A tryptophan sat among the leucines, isoleucine and methionines that lined the binding site on this target, a tail assembly chaperone. Around that oily patch, the target's helices presented tyrosines, acidic side chains and a pair of lysines. The design set against it was a helical minibinder of 76 residues.

Target sequence: MATDKPTVHYSTAKLSKESKDVDPFRVALSNSKVITFPDLMALESEEAEELLDRIEQLRSTWNVLDDWLSKEDAALLRAEKLTRAQLLRLMKTASKYYQDEYADLGEAAASAR

Starting binder: MQEQQQRYERILALLAGMTPEQRAELAPTVLARIAFASFDVRVNVIEEGDDPEEAERLLRRLRRLKRRVRREARAA

Structure prediction before any mutation:
Amino acid sequence: MATDKPTVHYSTAKLSKESKDVDPFRVALSNSKVITFPDLMALESEEAEELLDRIEQLRSTWNVLDDWLSKEDAALLRAEKLTRAQLLRLMKTASKYYQDEYADLGEAAASAR
Amino acid sequence: MQEQQQRYERILALLAGMTPEQRAELAPTVLARIAFASFDVRVNVIEEGDDPEEAERLLRRLRRLKRRVRREARAA
């Protein structure tokens, strides 16, 4: 059949190619291992929204970290035995990193013709 | 508190300059900025001794801005 497929105007593959890569935030631990706070905008949309809501409300710190970090990295971070204040300070540092990265993306995209 | 207020004001200025298409495209990025800004406001009350009444006022402004961003993204 000559035109048995509908016209496709865009694709999820094209959307993925057009996304700008943000360098994930990496933290060196006292044992020389490195953990990564992944870029939340690289997560599936529903998953990202649920995690952002928990971050916004400052609910249980470890519920946020267990969802944000890989299982392996969360375990490494637990082994550091940071105080609650130190954990909040670390999360605040990761937050500021991504806020600045998202600000640059938003301003660059808004300026594009 | 001044830094967090400045971040809120920068988001407002950015939104004022967006087209409807940009509002839909950039909404996830702006929502992420709002979520982290709200988190920082709450942490600063705990860690820096920021005034909780001033923090609550800014948190309400951030929540209203979040609803606006979502509404305008759907309208685009």

Every structure and every effect on binding described here was a computed prediction, plausible at best, and none was measured.

In the starting model, the binder's second helix lay along the site. Its Phe36 reached the target's tryptophan, Trp68, while Phe39 settled among neighbouring hydrophobic residues and Asp40 hydrogen-bonded to the target's Ser95 and Gln99. The first and third helices added salt bridges at the margins. Each trial mutated the best design so far, called the current lead, beginning with this one.

## Trial 1: A37E

The predicted affinity of A37E marked a steep decline from the current lead. The binder's Ala37, on the second helix, only grazed the target's Gln99, and glutamate did no more. The differences appeared elsewhere: the binder's Asp40 lost its hydrogen bonds to Ser95 and Gln99, and its Glu47 traded a salt bridge with Arg89 for contact with Leu88. A second carboxylate about one helical turn from Asp40 may have unsettled that polar anchor.

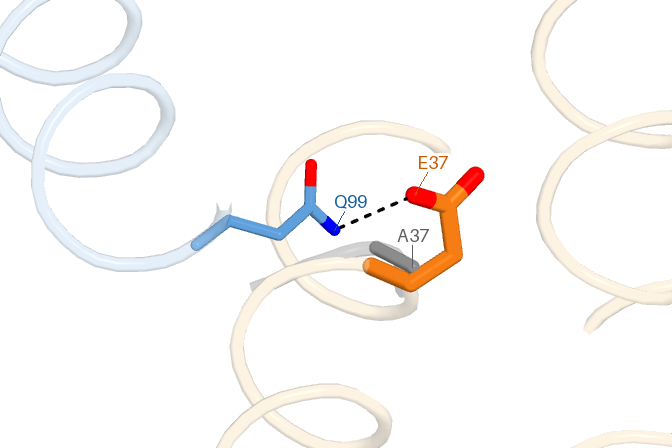
A37E beside the target's Gln99, with the old side chain in gray, the new one in orange and the target in blue. These views use one predicted model apiece and draw its polar contacts as dashes; the text goes by what most predictions agree on, which may be fewer bonds.

## Trial 2: P28V+F39I

Within the binder's second helix, P28V+F39I was predicted to strongly disfavor binding. Pro28 had merely brushed the target's Met41, whereas Phe39 had nestled against Ile55, Leu58, Met91, Lys92 and Ser95. The variant could not be placed reliably on the target, so its contacts were unknown. A shorter, branched isoleucine plausibly failed to fill the space left by the ring, although the two mutations were not tested apart.

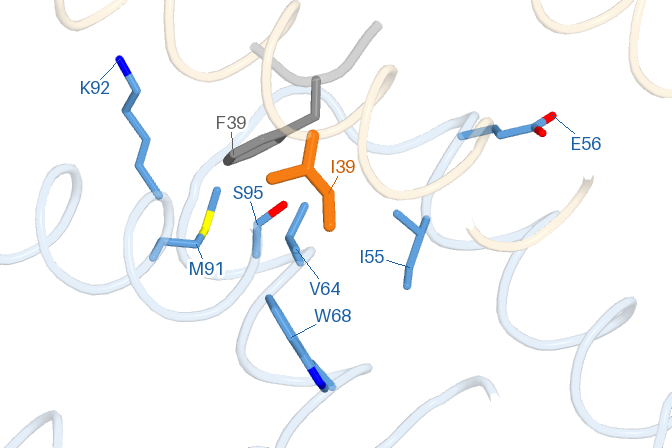
F39I among target residues including Ile55, Trp68, Met91, Lys92 and Ser95.

## Trial 3: F36Y

In short, F36Y was a large predicted setback. The binder's Phe36 had occupied the heart of the site, surrounded by the target's Leu40, Leu52, Ile55, Trp68, Ser95, Gln99 and Tyr102. With tyrosine there, no trustworthy complex emerged. The only addition was a hydroxyl group, which suggested that this mostly hydrophobic pocket had either no room for it or no suitable hydrogen-bond partner to offset its burial.

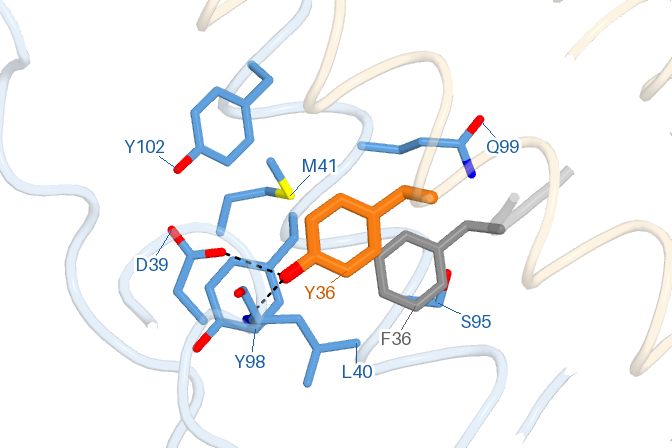
F36Y with the target's Leu40, Met41, Ser95, Tyr98, Gln99 and Tyr102.

## Trial 4: E3Y+T29E

Applied to the current lead, E3Y+T29E heavily disfavored modelled binding and left the binder's placement uncertain. Glu3, on the first helix, had formed a salt bridge with the target's Lys96, and Thr29, on the second, had rested against its Tyr102. One mutation removed a complementary charge, and the other introduced a charge where a small side chain had met an aromatic ring. Either or both could have been responsible.

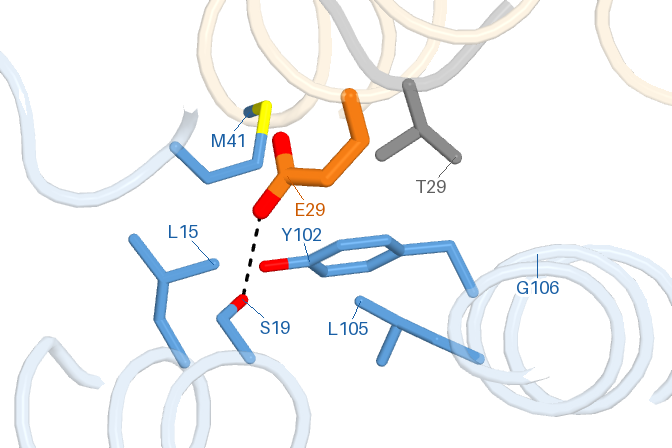
T29E with nearby target residues, including Met41, Tyr102, Leu105 and Gly106.

## Trial 5: F36W+R42K

Following F36W+R42K, the complex showed severely impaired binding in the prediction, with no dependable arrangement of the partners. The binder's Phe36 had filled the central pocket, while Arg42 had hydrogen-bonded to the backbone of the target's Glu56 and lain along Gln57 and Leu58. Tryptophan may have been too bulky, and lysine kept the charge but lacked arginine's flat, hydrogen-bonding head. The trial could not separate these effects.

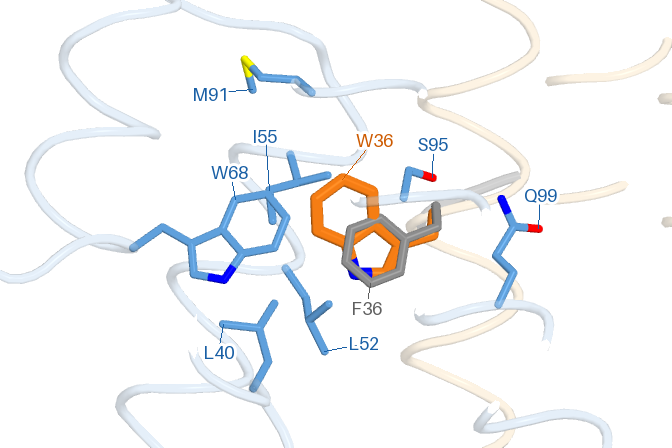
F36W laid onto the earlier design's pose, with target residues including Leu40, Leu52, Ile55, Trp68 and Met91.

## Trial 6: S38Y

Modelled with the target, the S38Y variant was seemingly a far weaker binder. Ser38, on the binder's second helix, had sat against the target's Glu56, a residue also engaged by the binder's Arg42 and Lys66. A large ring might have crowded this junction, but the variant's structure was too uncertain to show it.

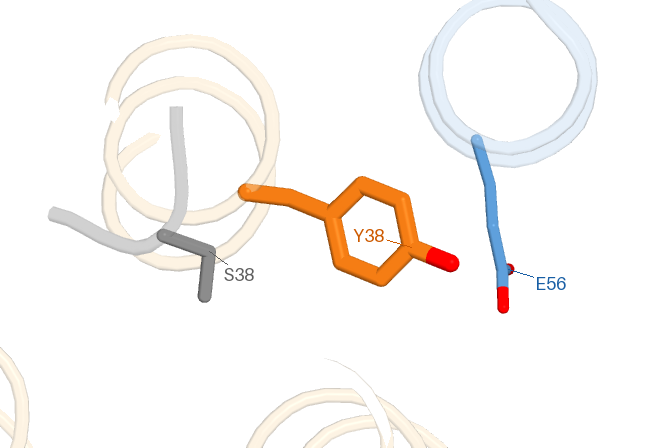
S38Y next to the target's Glu56.

## Trial 7: K66N

For K66N, computed affinity fell far below that of the current lead. Lys66 had reached from the binder's third helix to form a salt bridge with the target's Glu56. The shorter, neutral asparagine could not supply that charge pairing, and no convincing bound arrangement was found. This single mutation suggested that a positive charge facing the acidic rim mattered, even away from the main helix.

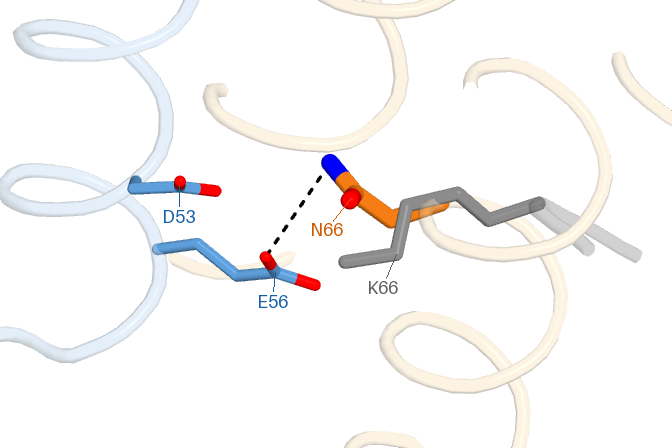
K66N opposite the target's Asp53 and Glu56.

## Trial 8: R7Y+F36M

On the binder's contact face, R7Y+F36M was expected to disfavor binding greatly, and the model did not settle on a complex. Arg7, on the first helix, had touched the target's Gln99 and paired with its Asp100, a salt bridge that tyrosine could not make. Methionine kept position 36 hydrophobic but replaced a rigid ring with a flexible chain. Both losses were plausible causes, and neither was isolated.

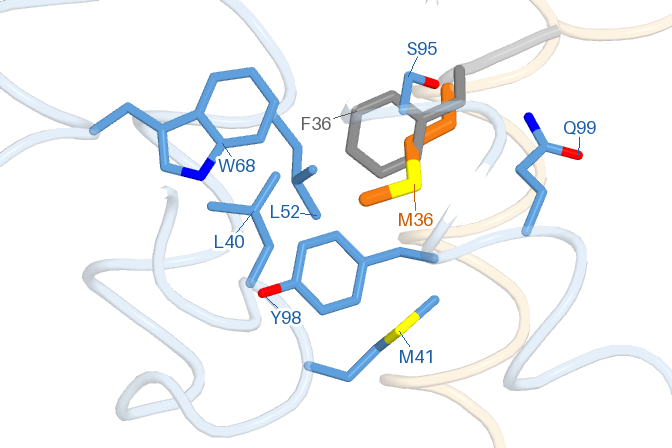
F36M amid target residues including Leu40, Leu52, Trp68, Tyr98 and Gln99.

## Trial 9: L26F+F36P

The computed verdict on L26F+F36P was a major setback, with no reliable binding geometry. The binder's Leu26 had leaned on the target's Ala109, and phenylalanine added bulk there. Proline at position 36 removed the pocket-filling ring along with a backbone hydrogen-bond donor in the middle of the helix. That made it the likelier culprit on chemical grounds, though L26F was never tried alone.

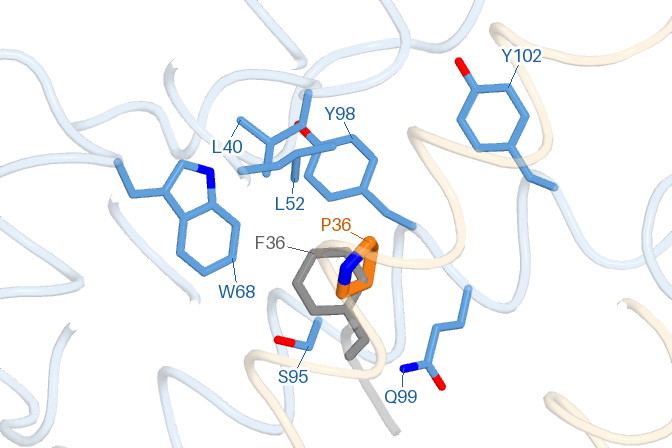
F36P facing target residues including Leu40, Leu52, Trp68, Tyr98 and Tyr102.

## Trial 10: L14F+E48L

Introduced into the current lead, L14F+E48L sharply disfavored predicted binding. Leu14, on the first helix, had fitted against the target's Gly106 and Glu107, while Glu48, at the end of the second, had only skimmed Lys92. The variant gave no credible complex to inspect. Phenylalanine may have been too large for the close approach at a glycine, or losing an acid near the target's lysine may have hurt.

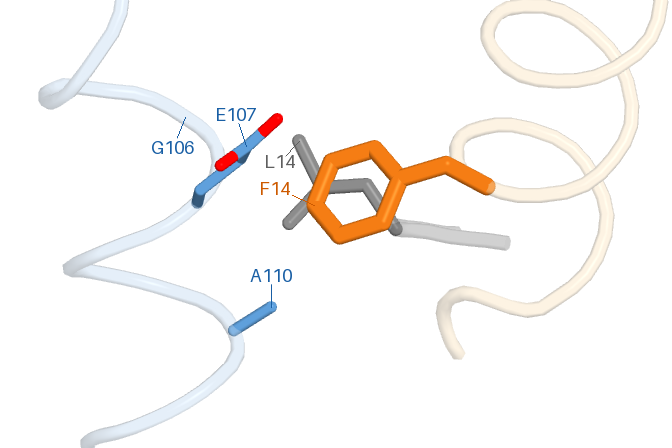
L14F beside the target's Gly106, Glu107 and Ala110.

## Trial 11: T29P+L31V

After T29P+L31V, the modelled complex showed improved binding. The binder's Pro29 lay against the target's Tyr102, as threonine had, and position 31 made no lasting target contact before or after. The binder's Ala32 gained contact with Met41, while Leu14 lost touch with Glu107 and Glu47 lost its salt bridge to Arg89.

Proline often sits well on aromatic rings, and it may also have adjusted the path of the second helix. Valine could have acted through the binder's own packing, so the credit belonged to the pair. Both mutations were carried forward in the new lead.

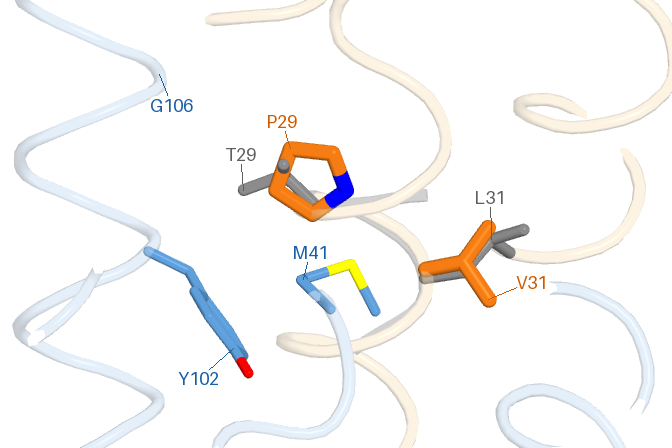
T29P+L31V with the target's Met41, Tyr102 and Gly106.

## Trial 12: R42Y

The R42Y variant, modelled in complex, appeared to be a much weaker binder than the current lead. The binder's Arg42 had donated a hydrogen bond to the backbone of the target's Glu56 and stretched across Gln57 and Leu58. With tyrosine, the binder had no well-defined position. Arginine's reach and positive charge probably suited this acidic helix end better than a stiff, neutral ring did.

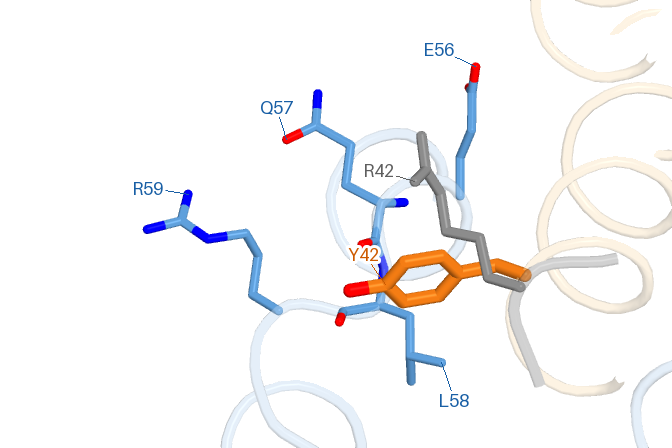
R42Y laid onto the earlier design's pose, beside the target's Glu56, Gln57, Leu58 and Arg59.

## Trial 13: Q22W

Expected affinity with Q22W dropped a long way from the current lead. In that lead, Gln22, near the start of the second helix, hydrogen-bonded to the backbone of the target's Ala109. Tryptophan may have been too large and rigid to preserve that approach. The variant could not be positioned with confidence, and so peripheral a contact did not readily explain the size of the drop.

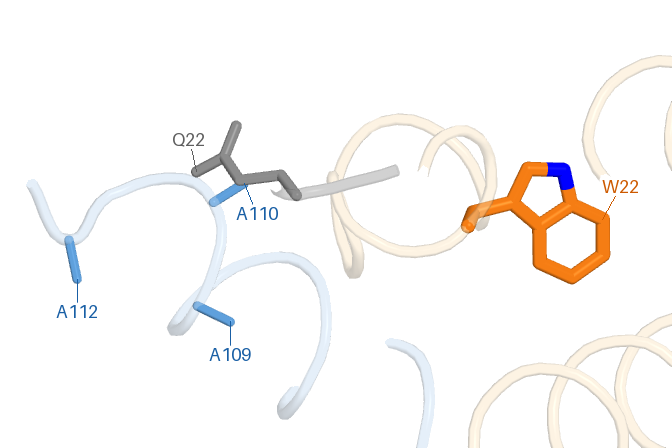
Q22W laid onto the earlier design's pose, near the target's Ala109, Ala110 and Ala112.

## Trial 14: R70L

At the edge of the binding region, R70L disfavored binding in the prediction. Arg70, on the binder's third helix, had made glancing contact with the target's Glu49 and Asp53, whereas leucine kept no consistent contact. The binder's Ala32 also lost touch with Met41 and its Phe39 with Lys92, although Gln22 picked up Arg113. As with Lys66, the likely lesson was that positive charge helped opposite the acidic rim.

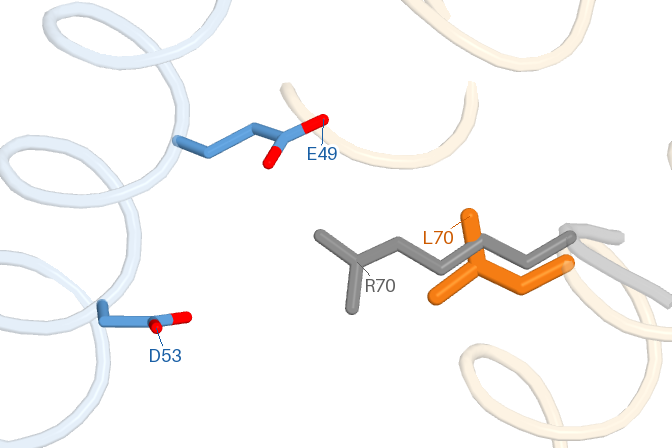
R70L across from the target's Glu49 and Asp53.

## Trial 15: L26M+P29V

Taken together, L26M+P29V amounted to a predicted setback. The binder's Met26 still met the target's Ala109, Val29 still met Tyr102, and Glu47 even regained its salt bridge with Arg89. The contacts therefore did not explain the result. It was consistent with a benefit from proline at position 29, but methionine could equally have been at fault.

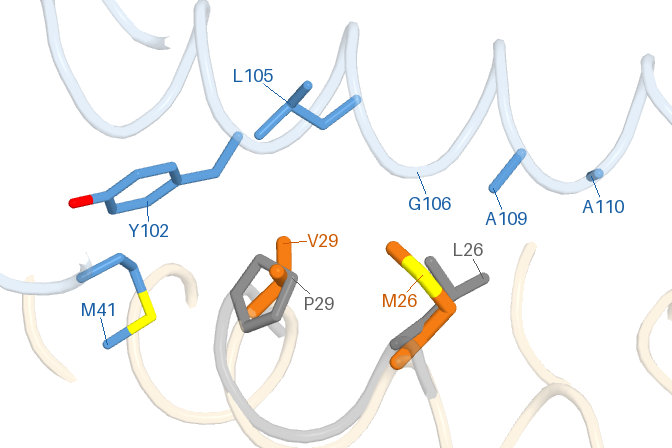
L26M+P29V with target residues including Met41, Tyr102, Gly106 and Ala109.

## Trial 16: L26Q

Applied to the current lead, L26Q favored predicted binding. Glutamine rested on the target's Ala109 just as the binder's leucine had, and no other contacts were gained or lost, so the cause was not evident. One possibility was that this peripheral spot on the second helix suited a side chain that could touch alanine with its stem while offering a polar tip to water. L26Q joined T29P and L31V in the lead.

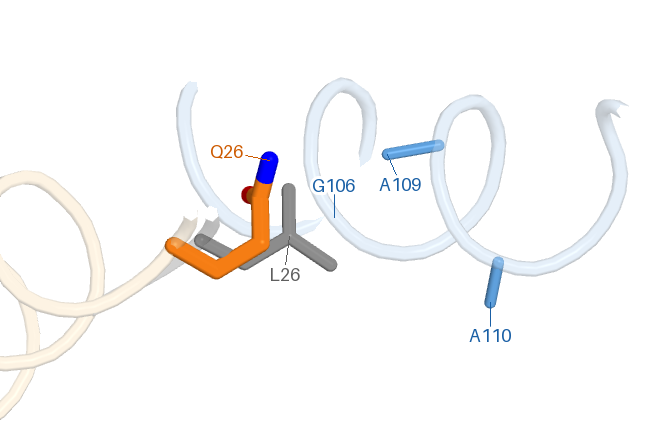
L26Q alongside the target's Gly106, Ala109 and Ala110.

## Trial 17: F39D

Following F39D, the computed complex showed badly impaired binding and no dependable structure. The binder's Phe39 had been cradled by the target's Ile55, Leu58, Met91, Lys92 and Ser95. Aspartate presumably left much of that space empty while bringing a charge into largely oily surroundings. Unlike the earlier isoleucine swap, this mutation came alone, so it tied the loss directly to position 39.

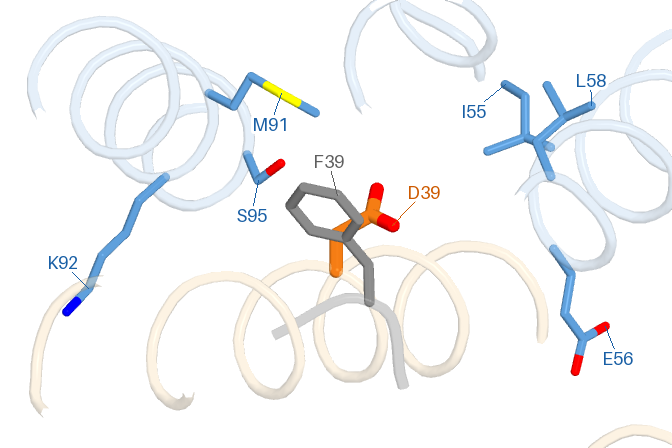
F39D among the target's Ile55, Glu56, Leu58, Met91, Lys92 and Ser95.

## The final design and what the target favored

The best design came from trial 16. It carried L26Q+T29P+L31V and was predicted to bind far better than the starting binder, with a confidently modelled interface.

Final binder: MQEQQQRYERILALLAGMTPEQRAEQAPPVVARIAFASFDVRVNVIEEGDDPEEAERLLRRLRRLKRRVRREARAA

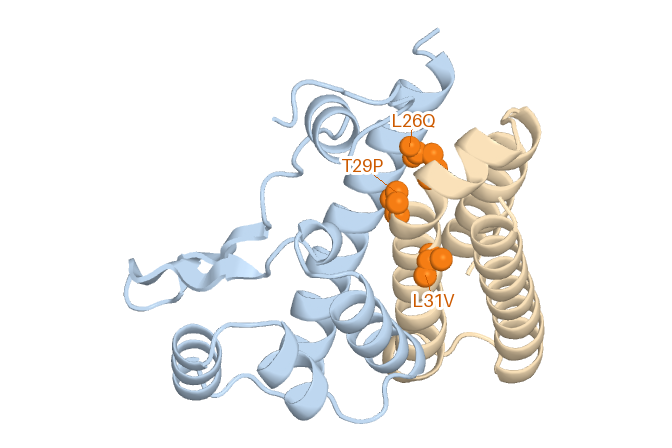
The whole final complex, with the target in pale blue, the binder in pale orange and the side chains changed by L26Q+T29P+L31V as orange spheres.

The predictions favored a binder helix anchored by two phenylalanines: Phe36 in the pocket around the target's Leu52, Trp68 and Tyr102, and Phe39 against Ile55, Leu58 and Met91. Every variant that replaced either fared far worse, although only F36Y and F39D isolated the effect. Beside these anchors, the models preferred the small Ala37 and Ser38 to an acid and a large ring, respectively, and the best design kept Asp40 hydrogen-bonded to the target's Ser95 and Gln99.

Along the target's acidic rim, the predictions favored long, positive side chains. In the final model, the binder's Arg42 held the backbone of Glu56, Lys66 paired with Asp53 and Glu56, and Arg70 paired with Asp53. Each neutral replacement tried at these positions weakened predicted binding.

The room for improvement lay early in the binder's second helix, where the models favored glutamine at 26 and proline at 29 together with valine at 31. The changes they argued against were polar groups on the phenylalanine anchors, an acid at 37, bulky rings at 22 or 38, and the loss of positive charge facing the rim.